# Nanobody variants against the histidine kinase FilI

The target was the methanogenesis regulatory histidine kinase FilI from Methanothrix harundinacea.

Target sequence: RDRLLSASAAASYSLLVNYDIDQIIIDVLQLLGEAVEADRAYIFENQTVDGEVLMSQRYEWTKGEVEPQINNPVLQSLPYHPDSSTFYEIISRGRPYVGLVKDLPESERAYLAPQGIVSILIVPIFVEDRLWGFIGFDDCHRERFWSNGEISVLQVAAGSIGGAFIR

Starting nanobody, numbered sequentially: DVQLVESGGGLVQPGGSLRLSCAASGFTFSRYHMGWFRQAPGKEREFIGAINESGGLTFYEVSEKGRFTISRDNSKNTLYLQMNSLRPEDTAVYYCAASKYWTSHFEYDYWGQGTLVTVSS

Predicted complex (target, then binder):
């Protein structure tokens, strides 16, 4: 936990002092992903097309030999399916989405299981009080428990990331 | 009706051991992850640890340092907390809880009424 607090502080400082946001975001994902011992860390950005909110993966960090998903076309312009899923309702209210992929609704499993994900944590990113997107963390090997302390620190980090995107 | 009923609390001397039980009814016990919490007088409720639905995985808050062990017996719909090397600061009401999620971040779905553990000379 002290390691995660230190990583979050370092990430927030980097986001404040650096203007190359694409490279800094990748460095931040590595810092946070390593601190929580995740296999993947990534950021999705939302866009609205004809009144429908879609999500697209924009950044990714992977640990070692874990299969990257940054070039997976299934993860671009992906609808949230709010009528058959509560994922959007949960994260749009600022609540993290967390759990074992086997415990999640079928609509989410269809996108997550092919990526080799066993346990997932999603923390929403807000910019100017709107859901800009989210940061996600995958464990591809274990039924990993996500503690309240870890999630709380990552919620603060997501706020710092949202602040950087304003600039 | 869903019920979680803790038992096994009581007075114990510092350094002693105590085993708590949590009897479950009214839901499919083997489909739920289970957790133990405690609340000392004047303090917020504190997460102790959790065990997954099959009993194959456990998670403990770092503060316990190996003194507490969570187990479950799905054939008896019962969750256990073994507490060793007890200290006066372990004095609290202990609660079991059930959740569909493998995390300590959210309010658990079902809660017991609690059992008092007092550690003192």
């Amino acid at each position: 936990r002290d390691r995660l607090l230190s990583a979050s502080a370092a990430a927030s400082y980097s986001l404040l002092v650096n203007y190359d946001i694409d490279q800094i975001i990748i460095d931040v994902l590595q810092l946070l992903g390593e601190a929580v011992e995740a296999d993947r860390a990534y950021i999705f950005e939302n866009q609205t097309v004809d009144g429908e909110v879609l999500m697209s993966q924009r950044y990714e960090w992977t640990k070692g030999e874990v299969e990257p998903q940054i070039n997976n076309p299934v993860l671009q312009s992906l609808p949230y399916h709010p009528d058959s899923s509560t994922f959007y309702e949960i994260i749009s209210r600022g609540r993290p989405y967390v759990g074992l992929v086997k415990d999640l609704p079928e609509s989410e499993r269809a996108y997550l299981a092919p990526q080799g994900i066993v346990s997932i944590l999603i923390v929403p990113i807000f910019v100017e009080d709107r859901l800009w997107g989210f940061i996600g963390f995958d464990d591809c090997h274990r039924e990993r428990f996500w503690s309240n302390g870890e999630i709380s620190v990552l919620q603060v980090a997501a706020g710092s990331i949202g602040g950087a995107f304003i600039r | 009706d869903v019920q979680l009923v803790e038992s096994g609390g009581g007075l114990v001397q510092p350094g002693g051991s105590l085993r708590l039980s949590c009897a479950a009814s009214g839901f499919t016990f083997s489909r739920y992850h289970m957790g133990w919490f405690r609340q000392a007088p004047g303090k917020e409720r504190e997460f102790i640890g959790a065990i997954n639905e099959s009993g194959g995985l456990t998670f403990y808050e770092v503060s316990e340092k190996g003194r507490f062990t969570i187990s479950r017996d799905n054939s008896k719909n019962t969750l256990y907390l073994q507490m060793n090397s007890l200290r006066p600061e372990d004095t609290a009401v202990y609660y079991c809880a059930a959740s569909k999620y493998w995390t300590s971040h959210f309010e658990y779905d079902y809660w017991g009424q609690g059992t008092l553990v007092t550690v003192s000379s």

All structures were computed, and every outcome came from comparing predicted interfaces rather than from measurement.

## CDR3 beside the target's Val98

The first design carried F106Y in CDR3, where Phe106 had rested against the target's Arg95 and Val98. Its predicted affinity was higher than that of the starting nanobody. Tyr106 kept both contacts and added hydrogen bonds to the backbone of the target's Pro96 and Val98, so the hydroxyl probably anchored a ring that already fitted. This design became the reference, the running best on which further substitutions were made.

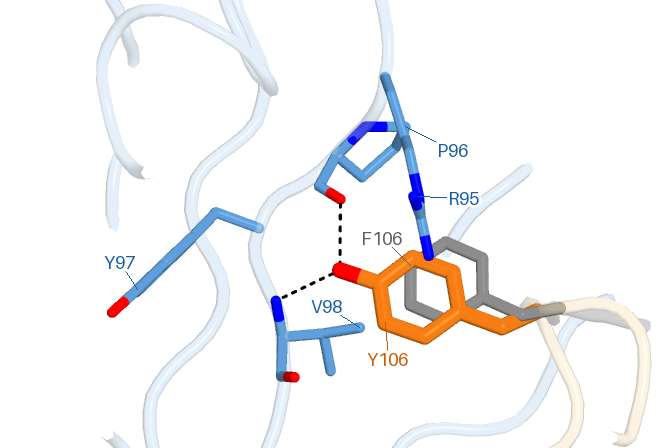
F106Y beside the target's Arg95, Pro96 and Val98, with the old side chain gray, the new one orange and target residues blue. Throughout, dashed lines are the polar contacts of just the one model drawn; the discussion ignores those that don't recur across predictions.

## CDR2 and the target's Lys102, Glu143 and Phe145

E53W and L57W in CDR2 were combined with K100D in CDR3. Glu53 had formed a salt bridge with the target's Lys102, Leu57 had leaned on its Glu143, and Lys100 had grazed its Asp103. The result was a large predicted loss of binding relative to the reference, which was retained. The nanobody could not be placed reliably. A lost salt bridge, added bulk or repulsion from the target's Asp103 could each have contributed.

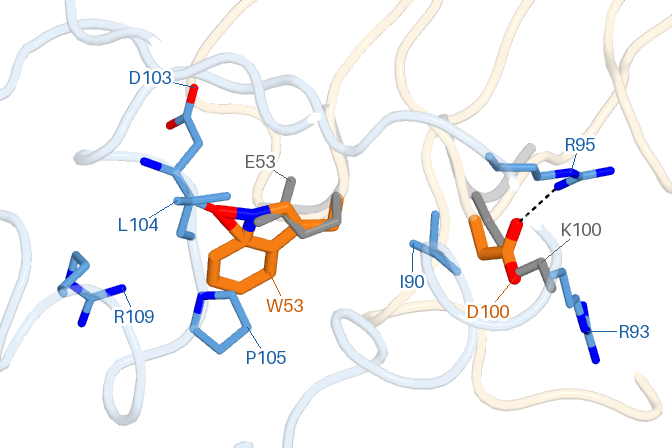
E53W and K100D, with the reference overlaid on the variant's pose and target residues including Arg93, Arg95 and Asp103.

N52S, L57S and F59Y were made together in CDR2. Asn52 had skimmed the target's Glu143, Leu57 had lain against it, and Phe59 had contacted the target's Phe145 and Ser147. Predicted binding after these substitutions was stronger, and all three entered the reference. Ser52 remained marginal, Ser57 hydrogen-bonded to Glu143, and Tyr59 stayed on Phe145. A hydroxyl plausibly suited the acidic Glu143 better than leucine had, although no substitution could be credited alone.

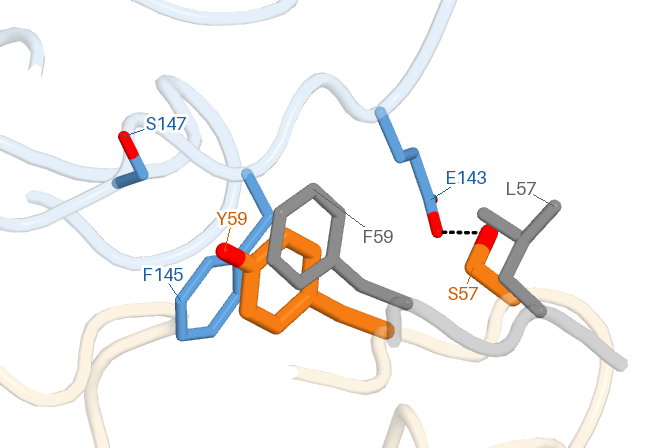
F59Y and L57S with the target's Glu143, Phe145 and Ser147.

The next design combined A50D with the reversions S52N and Y59F. Ala50 and Tyr59 had both touched the target's Phe145, while Ser52 had scarcely reached its Glu143. Modelling suggested that these substitutions greatly loosened binding, and none was kept. No dependable pose emerged. Since Asn52 and Phe59 had been tolerated earlier, suspicion fell on Asp50, which would have pressed a charge against a nonpolar ring, but it was not tested separately.

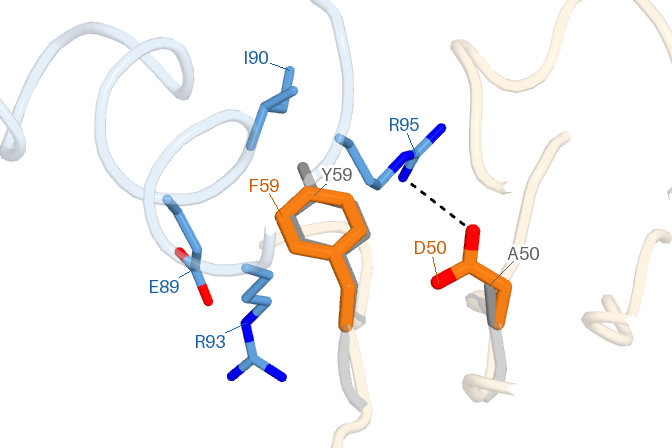
Y59F and A50D, with the reference overlaid on the variant's pose and the target's Glu89, Ile90, Arg93 and Arg95.

E53Y replaced the glutamate paired with the target's Lys102. Predicted affinity was probably lower than that of the reference, so Glu53 stayed. Tyr53 lay along Lys102 and hydrogen-bonded to it, but a neutral side chain may not have made up for the lost charge attraction.

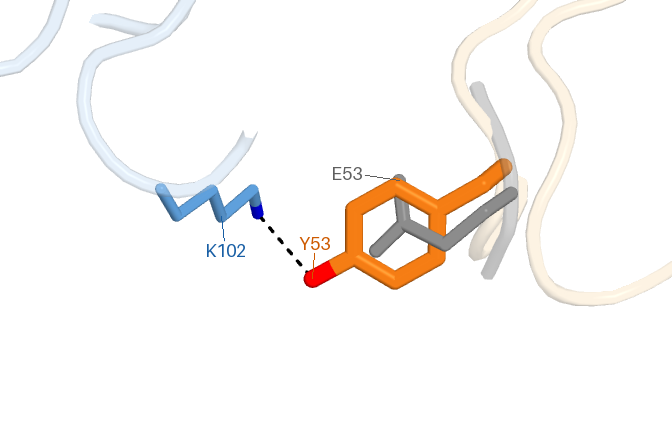
E53Y with the target's Lys102.

## CDR3 along the target's Pro96 and Val98 backbone

Y106V replaced the tyrosine that touched the target's Arg95 and Val98 and bonded to the backbone of Pro96 and Val98. The computed result was a large loss of binding, and Tyr106 was retained. Val106 reached only Val98. The binder's Ser104 and His105 gained contacts with the target's Asn148, while Ser57 lost its bond to the target's Glu143. Valine, short and without a hydroxyl, presumably could not span the same surface or bond to the same backbone.

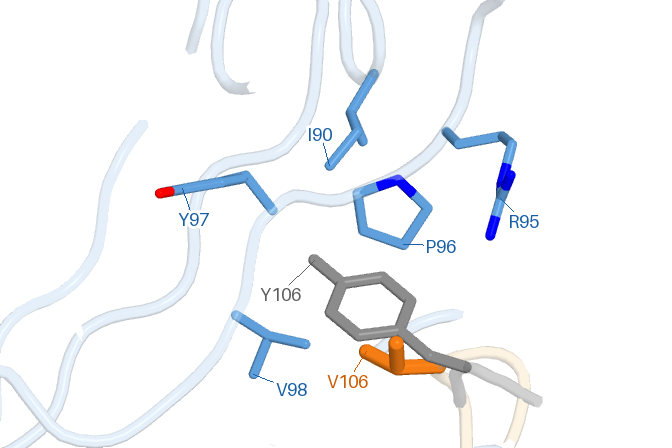
Y106V with target residues including Arg95, Pro96 and Val98.

## CDR2 at the target's Lys102

E53D shortened the acidic side chain that formed the salt bridge to the target's Lys102. Binding after E53D was predicted to be stronger, and this design became the reference. Asp53 preserved the bridge, although it sat near the like charge of the target's Asp103. A less flexible side chain may have cost less to hold in place, but the contacts themselves did not explain the gain.

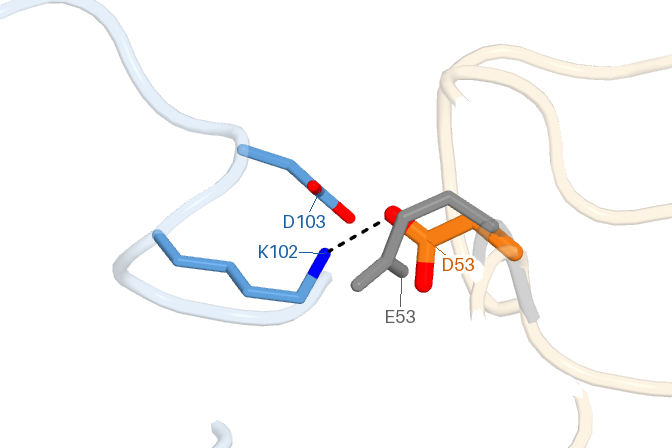
E53D with the target's Lys102 and Asp103.

## CDR3 and CDR2 around the target's Asn148 and Phe145

H105A trimmed a CDR3 histidine that had rested on the target's Pro96 and Ile151 and hydrogen-bonded to its Asn148. The modelled complex suggested essentially unchanged binding, and the reference stood. Ala105 touched only Asn148, while the binder's Tyr106 picked up contact with the target's Arg95. The histidine's interactions apparently brought little net benefit.

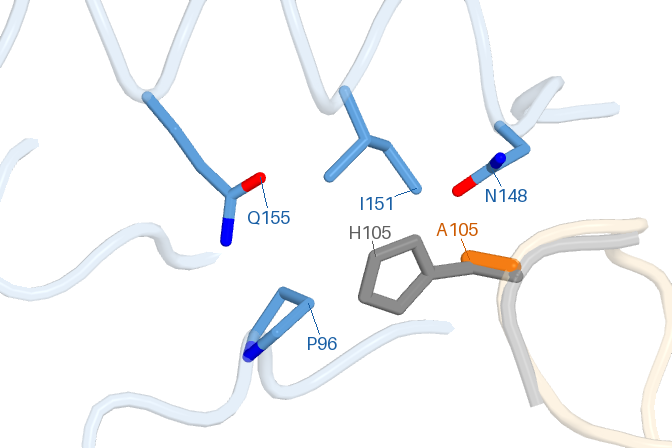
H105A with the target's Pro96, Asn148, Ile151 and Gln155.

Y59M exchanged the CDR2 ring that lay against the target's Phe145 and Ser147 for a flexible chain. Predicted affinity was far lower than for the reference, which kept Tyr59. The pose was too uncertain for contacts to be read. A flat, rigid ring may have supported Phe145 in a way that methionine, though hydrophobic, could not.

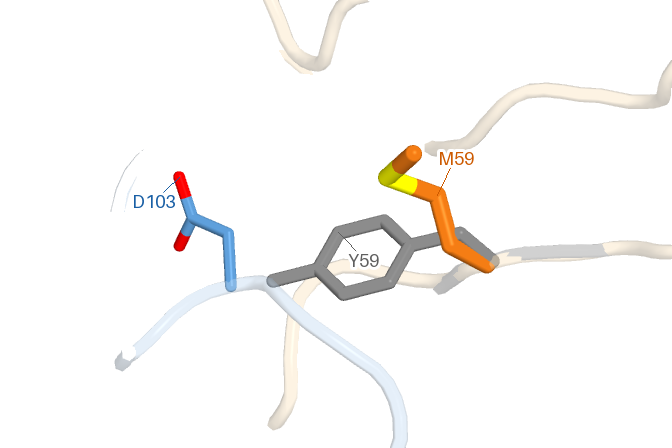
Y59M, with the reference overlaid on the variant's pose and the target's Asp103.

H105F placed a nonpolar ring where histidine had met the target's Pro96, Ile151 and Asn148. Predicted binding was roughly on a par with the reference, and the substitution was not adopted. Phe105 contacted all three residues and made a backbone hydrogen bond to Asn148. Elsewhere, His33 and Ser104 gained contacts with the target's Asp103 and Asn148, respectively, but Ala50 and Ser104 left its Phe145, and Thr103 lost its bond to the target's Trp146. These shifts may have cancelled out.

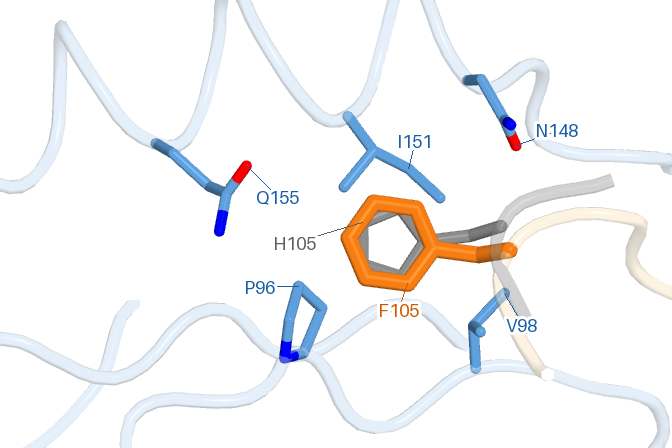
H105F with target residues including Pro96, Asn148 and Ile151.

H105Y put tyrosine in place of the same histidine between the target's Pro96, Ile151 and Asn148. Predicted binding was slightly stronger, and Tyr105 joined the reference. It lay against all three residues, without histidine's hydrogen bond. A somewhat better fit was possible, but phenylalanine had reached the same residues without a gain, so the small advantage had no clear explanation.

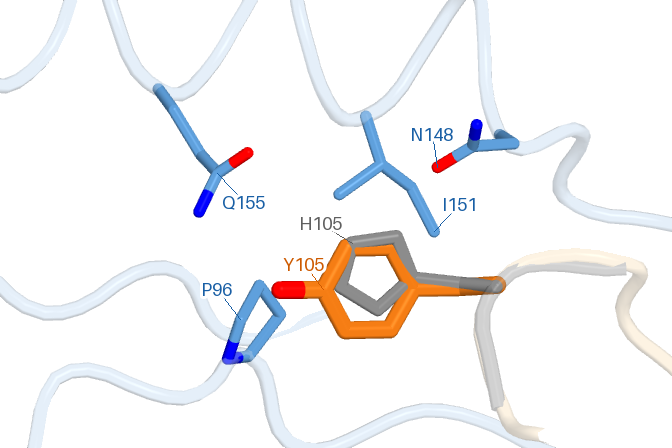
H105Y with the target's Pro96, Asn148, Ile151 and Gln155.

## The target's backbone near Val98 and Trp146

T103F enlarged a CDR3 threonine that had touched the target's Val98 and hydrogen-bonded to the backbone of its Trp146. The modelled complex suggested much looser binding, so Thr103 stayed. Phe103 met the target's Val98 and Gly99 but could not make that bond. The binder's His33, Tyr101 and Trp102 gained contacts with the target's Asp103, while Ala50, Tyr59 and Trp102 lost packing against its Phe145, Ser147 and Glu143, respectively. The bulky ring probably displaced the neighbouring loops as well as removing an anchor.

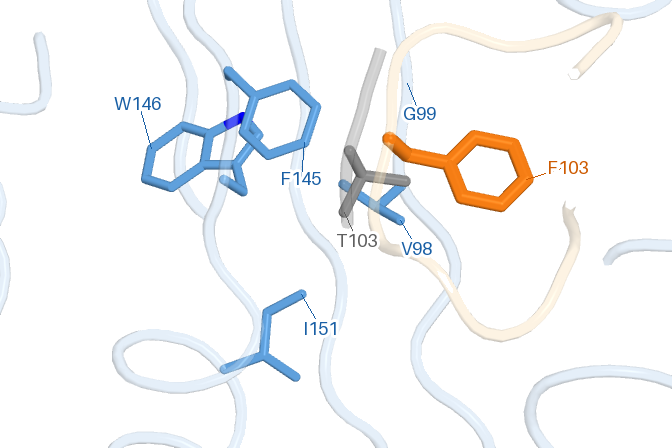
T103F with target residues including Val98, Gly99 and Trp146.

Y106M replaced the tyrosine that sat on the target's Val98 and bonded to the backbone there and at Pro96. Predicted affinity was lower, and the reference was unchanged. Met106 only brushed the target's Arg95 and Val98. Together with phenylalanine and valine, this suggested that the site rewarded a ring that delivered a hydroxyl to the backbone.

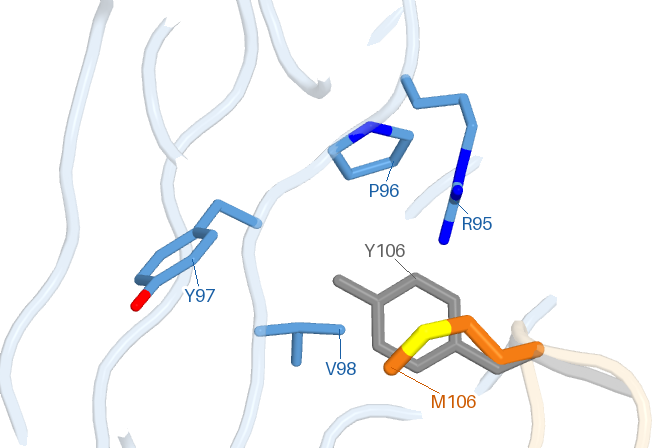
Y106M with the target's Arg95, Pro96, Tyr97 and Val98.

Y59D in CDR2 was paired with S104T in CDR3. Tyr59 had contacted the target's Phe145 and Ser147, while Ser104 had touched Phe145 and bonded to the target's backbone at Trp146 and Asn148. The result was a predicted loss of binding, and neither substitution was kept. Both new residues still met Phe145, Thr104 held the Asn148 bond, and Ser57 gained packing against the target's Glu143. The Ser147 contact and the backbone-to-backbone bond with Trp146 disappeared, and either loss could have been responsible.

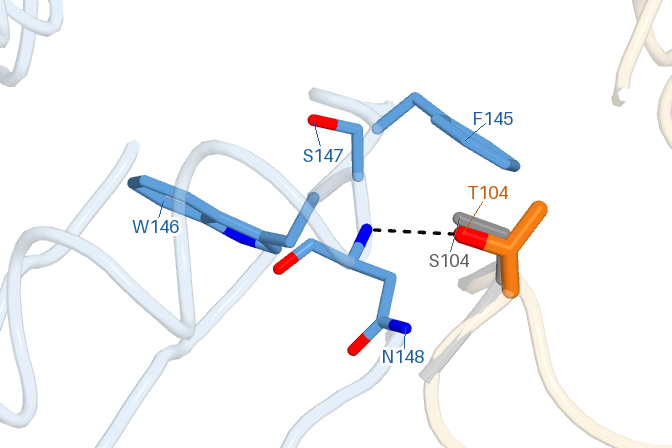
S104T with the target's Phe145, Trp146, Ser147 and Asn148.

## The interface as a whole

The best design carried N52S, E53D, L57S, F59Y, H105Y and F106Y. It was predicted to bind far better than the starting nanobody, with a confidently modelled interface.

Final sequence: DVQLVESGGGLVQPGGSLRLSCAASGFTFSRYHMGWFRQAPGKEREFIGAISDSGGSTYYEVSEKGRFTISRDNSKNTLYLQMNSLRPEDTAVYYCAASKYWTSYYEYDYWGQGTLVTVSS

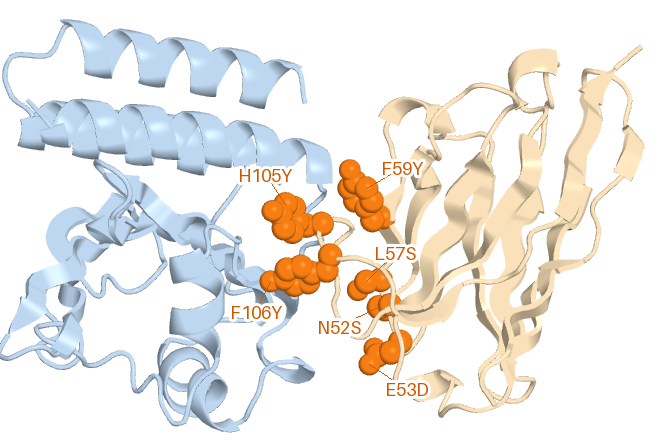
The final complex, with the target pale blue, the binder pale orange and side chains that differ from the start as orange spheres.

The predictions favored a binder that surrounded the target's Phe145 with Phe47, Ala50, Tyr59, Trp102 and Ser104, and that hydrogen-bonded to the target's backbone through CDR3. That meant tyrosine at binder position 106, an aromatic ring at 59, and small hydroxyl-bearing residues at 103 and, less certainly, 104. Among the polar contacts, they favored aspartate at 53 opposite the target's Lys102 and possibly serine at 57 opposite its Glu143. His33, which bonded to the target's Asp103, was never varied, nor were Phe47 and Trp102. Position 105 was permissive, with a slight preference for tyrosine.

The predictions argued against bulk at binder position 103, non-aromatic residues at 59 or 106 and, probably, loss of the negative charge at 53. Charge at 50 and tryptophan at 53 or 57 also looked best avoided, although that evidence came only from combined substitutions.